The target is a heavy-metal-associated domain-containing protein from Clostridium.

Target sequence: MKMKIFVGGMNCFHCVDCVSEALTDIGAKDVDVSYIKSFATIEIADDTTDKVIKSAIEDAGYEVLGLEQN

Starting antibody Fv, numbered sequentially along each chain: VH: EVQLQQSGPGLVKPSQTLSLTCAISGDSISNSLLIWNWIRQSPSRGLEWLGRTIIYSIAFNDYAVSVKSRITINPDTSKNQFSLQLNSVTPEDTAVYYCARVPTDDDDDNGTYGYDVWGQGTMVTVSS VL: QAVVTQPASVSGSPGQSITISCTGTSSDTGYDIYFSWYQQHPGKAPKLIIYEVSKRPSGISYRFSGSKSGNTASLTISGLQAEDEANYYCSSNYYPKSFGGGTKVTVL

All structures and effects on binding described here are computed predictions, not measurements.

The first variant replaces I with R at heavy-chain position 35, in CDR-H1, where the isoleucine rests against target I36. Relative to the starting design, which serves as the reference, predicted binding is reduced. The arginine has no reliably modelled position, so any explanation is tentative, but a long, charged side chain is probably a poor partner for an aliphatic one.

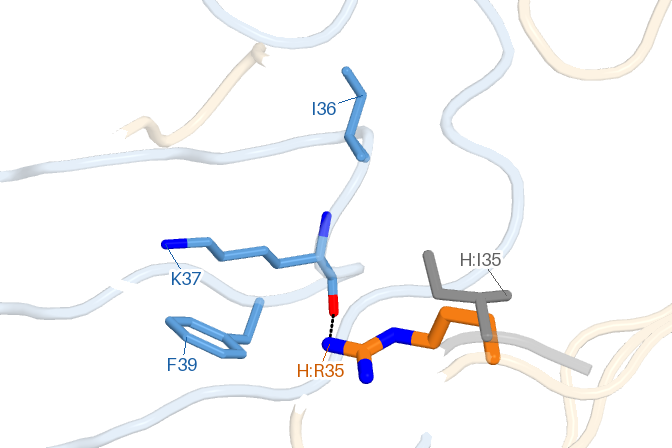
Heavy-chain I to R at position 35 near target I36, K37 and F39, with the old side chain gray, the new one orange and target residues blue. Throughout, dashed lines are the polar contacts of just the one model drawn; the text counts only contacts that most of the models share.

Light-chain Y31, in CDR-L1, lies against the ring of target F13. With Y to E at position 31, predicted binding is essentially unchanged. The glutamate makes no lasting contact with the target, which suggests that this aromatic pairing contributes little in the starting design. The reference keeps its tyrosine.

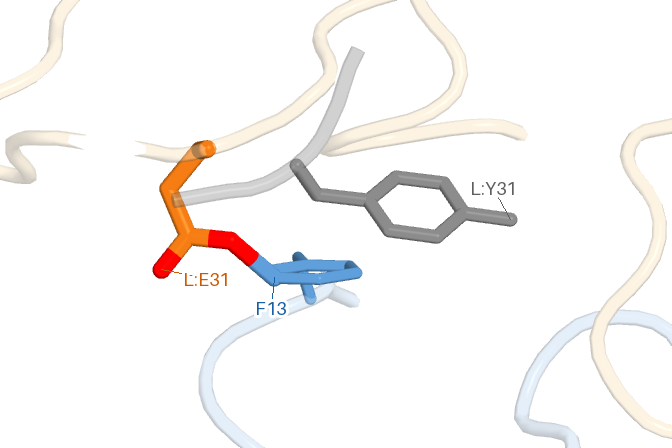
Light-chain Y to E at position 31, with target F13.

In CDR-L3, the light-chain replacement Y to D at position 95 removes a ring that contacts target C12. The variant is expected to bind about as well as the reference and is not carried forward. The aspartate only grazes target N11, so the contact between ring and cysteine appears dispensable.

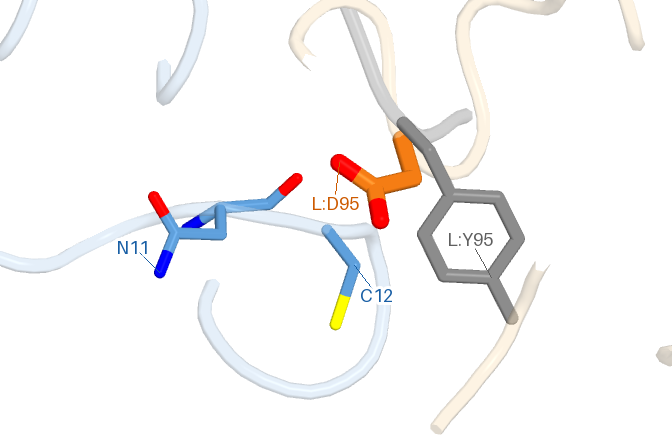
Light-chain Y to D at position 95, with target N11 and C12.

Nearby, light-chain N93 hydrogen bonds through its backbone to target Y35. The replacement N to A at position 93 gives a predicted loss. Alanine merely brushes target Y35 and I36, light-chain Y94 leaves target F13, and heavy-chain D62 loses its hold on target G8 and G9. Alanine has the same backbone groups as asparagine, so the original side chain may serve to keep the loop in a shape that presents them.

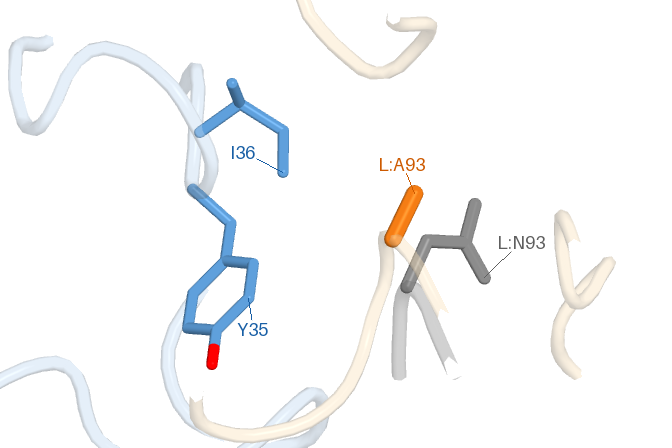
Light-chain N to A at position 93, with target Y35 and I36.

The next replacement is S to D at heavy-chain position 57, in CDR-H2, where the serine hydrogen bonds to target E68. Predicted binding stays about level, and the reference stands. The aspartate puts a negative charge beside the glutamate, yet neither this nor the missing bond has an evident cost, perhaps because water can screen the site.

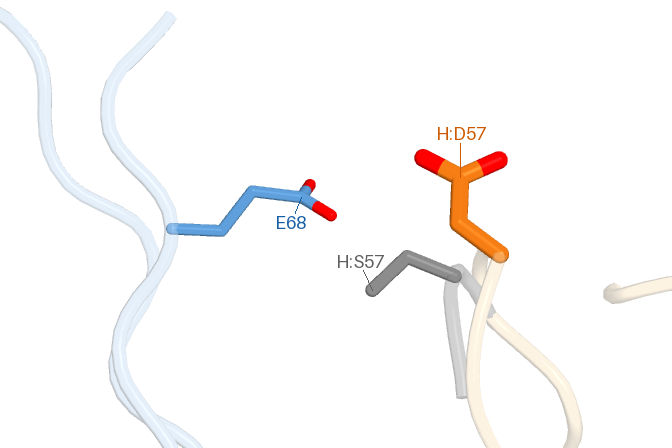
Heavy-chain S to D at position 57, with target E68.

One variant combines F to Y at heavy-chain position 60, in CDR-H2, with G to R at light-chain position 30, in CDR-L1. The phenylalanine lies on target F6, L65 and G66, while the glycine has no stable contact. The pair brings a predicted gain and becomes the reference.

The tyrosine preserves the packing on the target's strands and extends it to target E68, with which it also forms a hydrogen bond. The arginine makes a salt bridge with D17 on the target's helix, and light-chain K97 settles against target N11. Each replacement gives an acidic residue a suitable partner, but the credit cannot be divided between them.

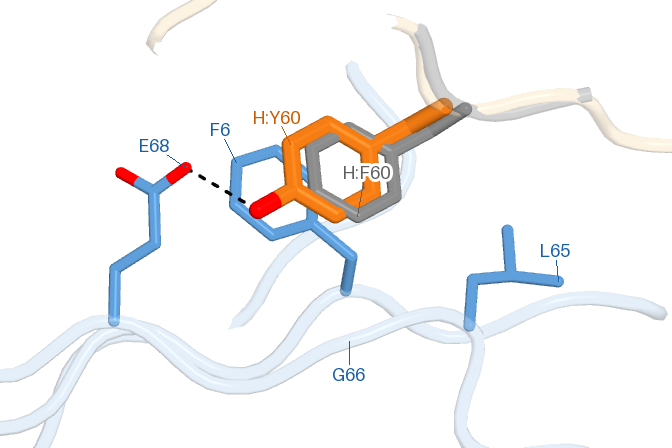
Heavy-chain F to Y at position 60, with target F6, L65, G66 and E68.

Light-chain D32, in CDR-L1, has no persistent contact with the target. Replacing D with L at position 32 makes for a much weaker predicted binder. The leucine finds no partner either, but other contacts disappear: light-chain Y94 loses a backbone hydrogen bond with target F13, light-chain K97 no longer packs against target N11, and heavy-chain D62 lifts off target G8. The effect seems indirect, possibly because the aspartate helps organize the light-chain loops.

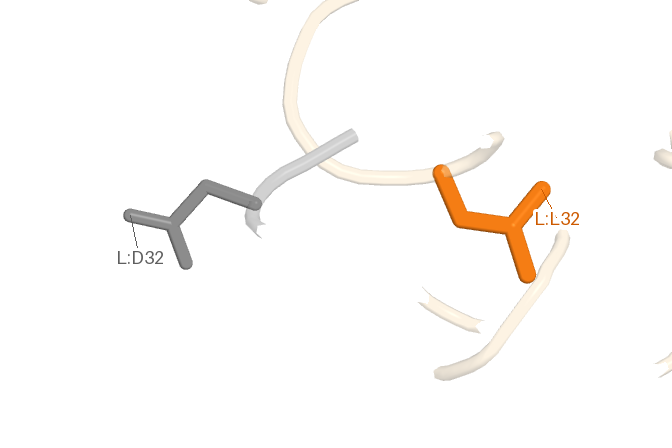
Light-chain D to L at position 32, with the old binder laid onto the new pose and no target residue close enough to draw.

Heavy-chain Y60 covers target F6, L65, G66 and E68 and hydrogen bonds to the last of these. Y to W at position 60 produces a large predicted loss. Tryptophan retains the contacts with target F6, L65 and G66 but gives up E68. Heavy-chain R52 and light-chain Y94 also lose hydrogen bonds to the target backbone, and heavy-chain D62 leaves target G8. The larger ring probably shifts the fit of the whole antibody, besides lacking the hydroxyl.

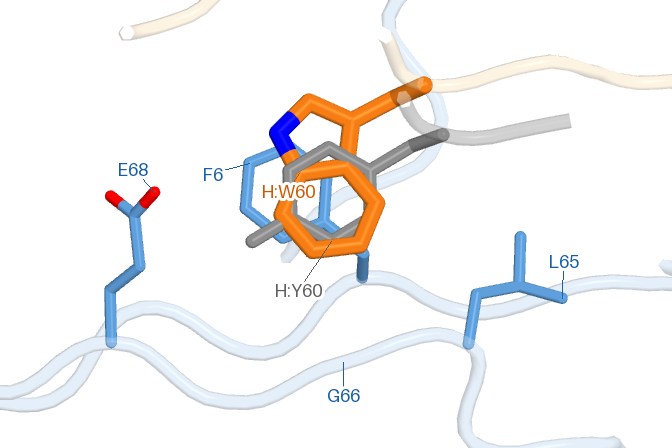
Heavy-chain Y to W at position 60, with target F6, L65, G66 and E68.

The adjacent heavy-chain residue, N61, makes only glancing contact with target L65. With N to F at position 61, the design is expected to be a weaker binder. The ring gets no better purchase on L65, while heavy-chain D62 loses both its packing on target G8 and its hydrogen bond to the backbone of target G9. The added bulk may disturb its neighbor without offering anything in return.

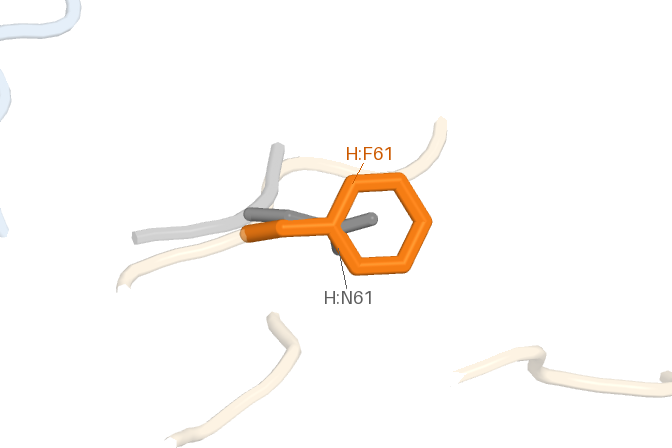
Heavy-chain N to F at position 61, with no target residue close enough to draw.

In CDR-H3, the replacement is D to P at heavy-chain position 109. This aspartate has no steady contact in the reference, although in the starting design it touches target S34 and lies near the like-charged target D32. Predicted binding is improved, and the variant becomes the reference.

The proline's backbone hydrogen bonds to target S34, restoring an interaction present at the start. Proline restricts backbone motion and may hold the loop in a shape suited to this strand. Removing a negative charge from the neighborhood of target D32 could also help.

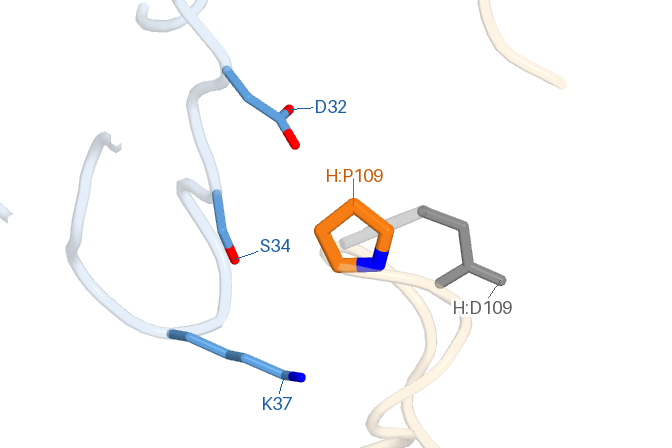
Heavy-chain D to P at position 109, with target D32, S34 and K37.

Two heavy-chain replacements come together: I to V at position 35, which contacts target I36, and Y to N at position 56, where a CDR-H2 ring lies on target F6 and F39. The result is a predicted loss. Valine scarcely reaches target I36, and asparagine keeps target F6 and hydrogen bonds to E68 but loses F39.

Contacts also shift along CDR-H3. Heavy-chain N110 and T112 leave target I36 as T104 meets it, and a backbone hydrogen bond from heavy-chain D105 to target K37 gives way to a salt bridge from D106. Poorer packing around target I36 is a plausible cause, though neither replacement is tested alone.

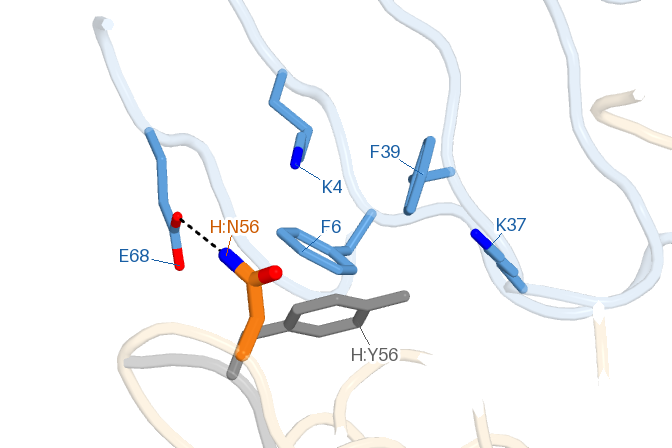
Heavy-chain Y to N at position 56, with target K4, F6, K37, F39 and E68.

Heavy-chain T104, in CDR-H3, sits against target K37. After T to F at position 104, predicted binding is sharply reduced. The ring touches both target I36 and K37, and heavy-chain D106 gains a salt bridge to the lysine. However, the backbone hydrogen bonds of heavy-chain D105 to target K37 and of heavy-chain P109 to target S34 both break. The bulkier side chain probably displaces the loop, costing more than the new contacts repay.

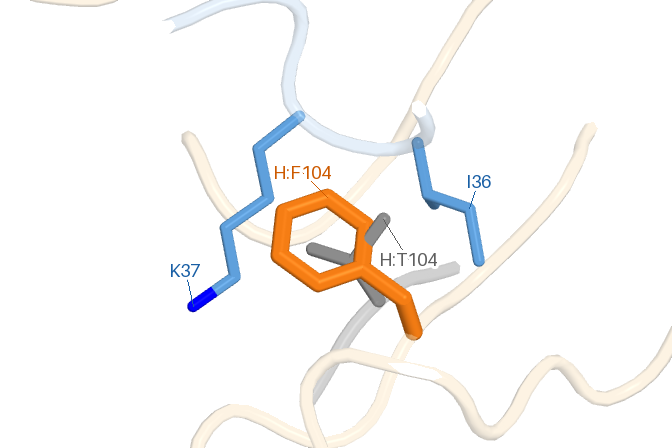
Heavy-chain T to F at position 104, with target I36 and K37.

A light-chain variant pairs Y to L at position 31 with N to Y at position 93. In the reference, the tyrosine touches target F13 and Y35 and hydrogen bonds to the latter, as does the asparagine's backbone. A large predicted loss follows.

Leucine retains only target F13, and the new tyrosine meets target I36. Both hydrogen bonds to target Y35 vanish, along with one from heavy-chain R52 to its backbone, and heavy-chain N110 and T112 come away from target I36. The earlier single replacements make position 93 the likelier source, but they involve different side chains and do not settle the matter.

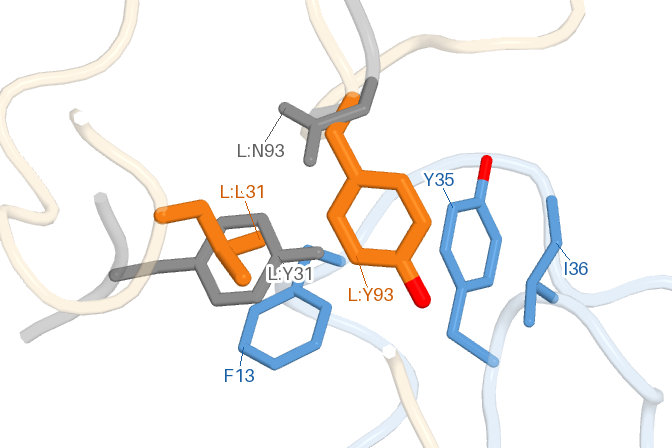
Light-chain N to Y at position 93 and Y to L at position 31, with target F13, Y35 and I36.

Light-chain K97, in CDR-L3, lies against target N11 and hydrogen bonds to it and to the backbone of target M10. With K to R at position 97, the design is expected to be a stronger binder and takes over as the reference.

Arginine keeps both interactions with target N11 and exchanges the bond to M10 for one to target S38. Its broad guanidinium group can donate hydrogen bonds in several directions, which likely suits a site between two polar residues. The predicted gain comes even though heavy-chain R52 loses its bond to the backbone of target Y35 and heavy-chain N110 leaves target I36.

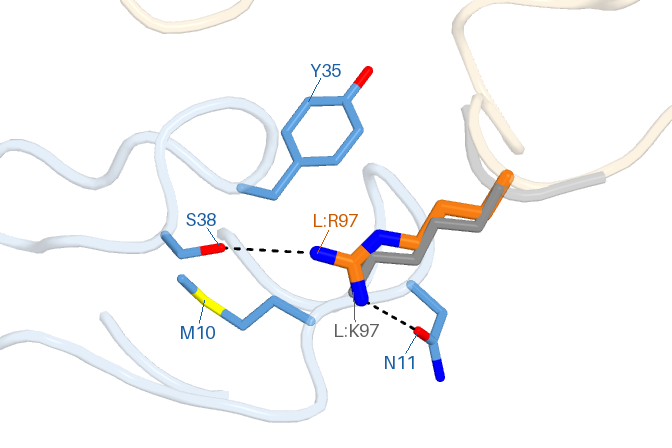
Light-chain K to R at position 97, with target M10, N11, Y35 and S38.

I to P at heavy-chain position 35 is combined with R to Y at light-chain position 30, altering the residues that pack against target I36 and pair with target D17, respectively. This variant is expected to be a far weaker binder. Proline hardly contacts I36, the tyrosine has no stable partner, and heavy-chain D105 loses its backbone bond to target K37. Light-chain Y31 picks up a hydrogen bond to target D17, apparently too little to compensate. Either the lost packing or the lost salt bridge could be responsible, and proline may also distort CDR-H1.

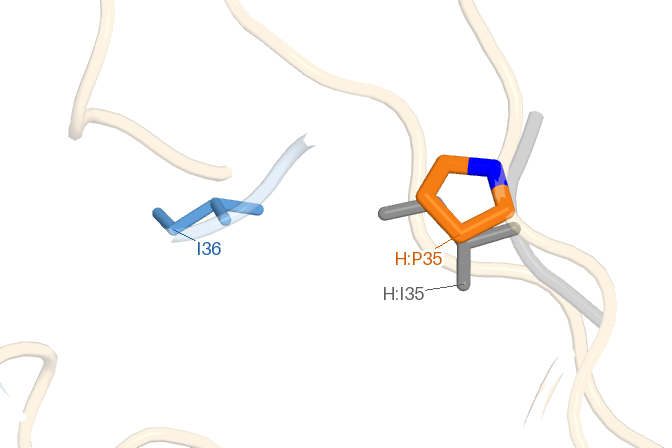
Heavy-chain I to P at position 35, with target I36.

Heavy-chain Y56 rests on target F6 and F39. Y to E at position 56 leaves predicted binding much the same, so the tyrosine stays. Glutamate still touches target F6 and forms a salt bridge with target K4, which may offset the lost contact with F39. An aromatic ring does not seem essential here.

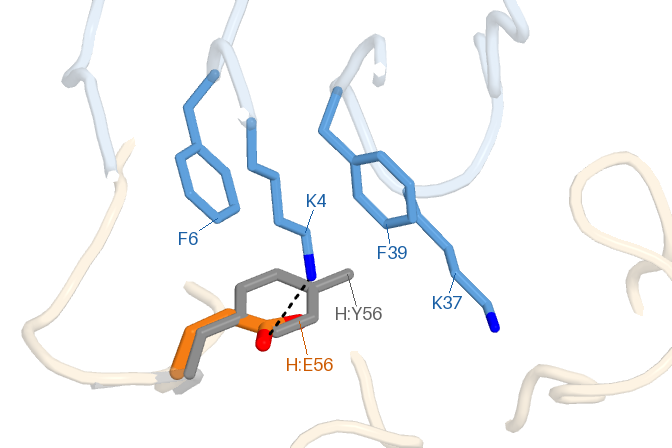
Heavy-chain Y to E at position 56, with target K4, F6, K37 and F39.

Another heavy-chain variant carries Y to F at position 60 and N to D at position 110, in CDR-H3. The tyrosine contacts target F6 and L65 and hydrogen bonds to E68, while the asparagine lies against target Y35 and bonds to its backbone. Predicted binding falls steeply.

Phenylalanine packs against target F6, L65 and G66 without the bond to E68, and aspartate touches target F13 instead of Y35. Each replacement removes a hydrogen bond donor, a hydroxyl in one case and an amide in the other. That may explain the result, though their shares are unknown.

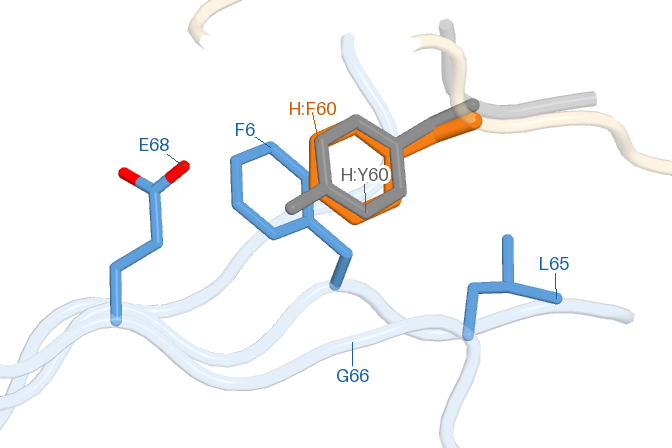
Heavy-chain Y to F at position 60, with target F6, L65, G66 and E68.

The replacement I to V at heavy-chain position 29 concerns a CDR-H1 residue with no regular target contact. There is no appreciable change in predicted binding, and the reference is retained. Valine also stays clear of the target, and the loop presumably tolerates the missing carbon.

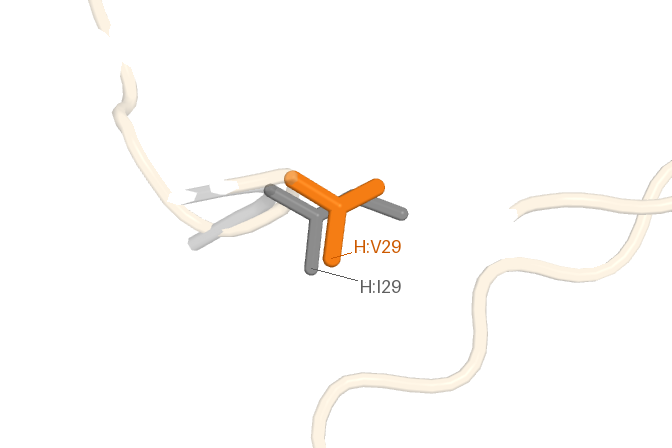
Heavy-chain I to V at position 29, with no target residue close enough to draw.

The best design overall carries F to Y at position 60 and D to P at position 109 of the heavy chain, with G to R at position 30 and K to R at position 97 of the light chain. Its interface is confidently modelled, and it is predicted to bind much more strongly than the starting design.

Final sequence: VH: EVQLQQSGPGLVKPSQTLSLTCAISGDSISNSLLIWNWIRQSPSRGLEWLGRTIIYSIAYNDYAVSVKSRITINPDTSKNQFSLQLNSVTPEDTAVYYCARVPTDDDDPNGTYGYDVWGQGTMVTVSS VL: QAVVTQPASVSGSPGQSITISCTGTSSDTRYDIYFSWYQQHPGKAPKLIIYEVSKRPSGISYRFSGSKSGNTASLTISGLQAEDEANYYCSSNYYPRSFGGGTKVTVL

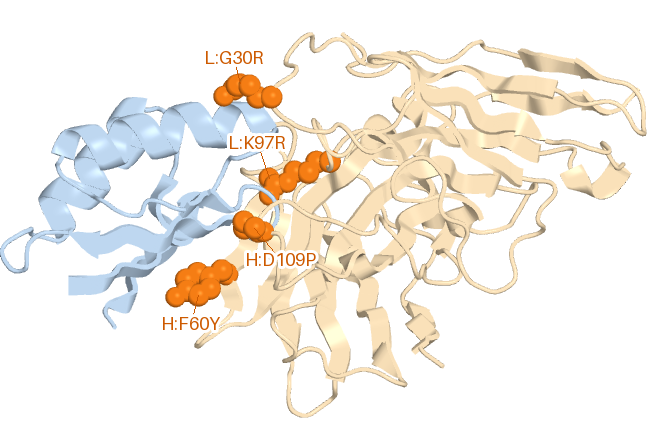
The whole final complex, with the target pale blue, the binder pale orange and side chains that differ from the start as orange spheres.

The predictions favor a binder that fits closely around the target stretch from S34 to S38 and preserves the backbone hydrogen bonds there. On the heavy chain, this means an aliphatic isoleucine at position 35 against target I36, a compact threonine at 104 beside target K37, proline at 109 next to target S34, and probably asparagine at 110 for the backbone of target Y35. On the light chain, asparagine is preferred at 93, with arginine at 97 to bridge target N11 and S38.

On either side of this stretch, the favored design has tyrosine at heavy-chain position 60, covering target F6 and L65 while bonding to E68, and arginine at light-chain position 30, facing target D17. The support for these two is largely joint. Heavy-chain positions 29, 56 and 57 and light-chain positions 31 and 95 each tolerate the single replacement tried.

The predictions disfavor larger aromatic side chains at heavy-chain positions 60, 61 and 104, arginine at heavy-chain position 35, and leucine in place of light-chain D32. A residue that hardly touches the target can still matter, and an added contact is unlikely to help if it unseats the hydrogen bonds around it.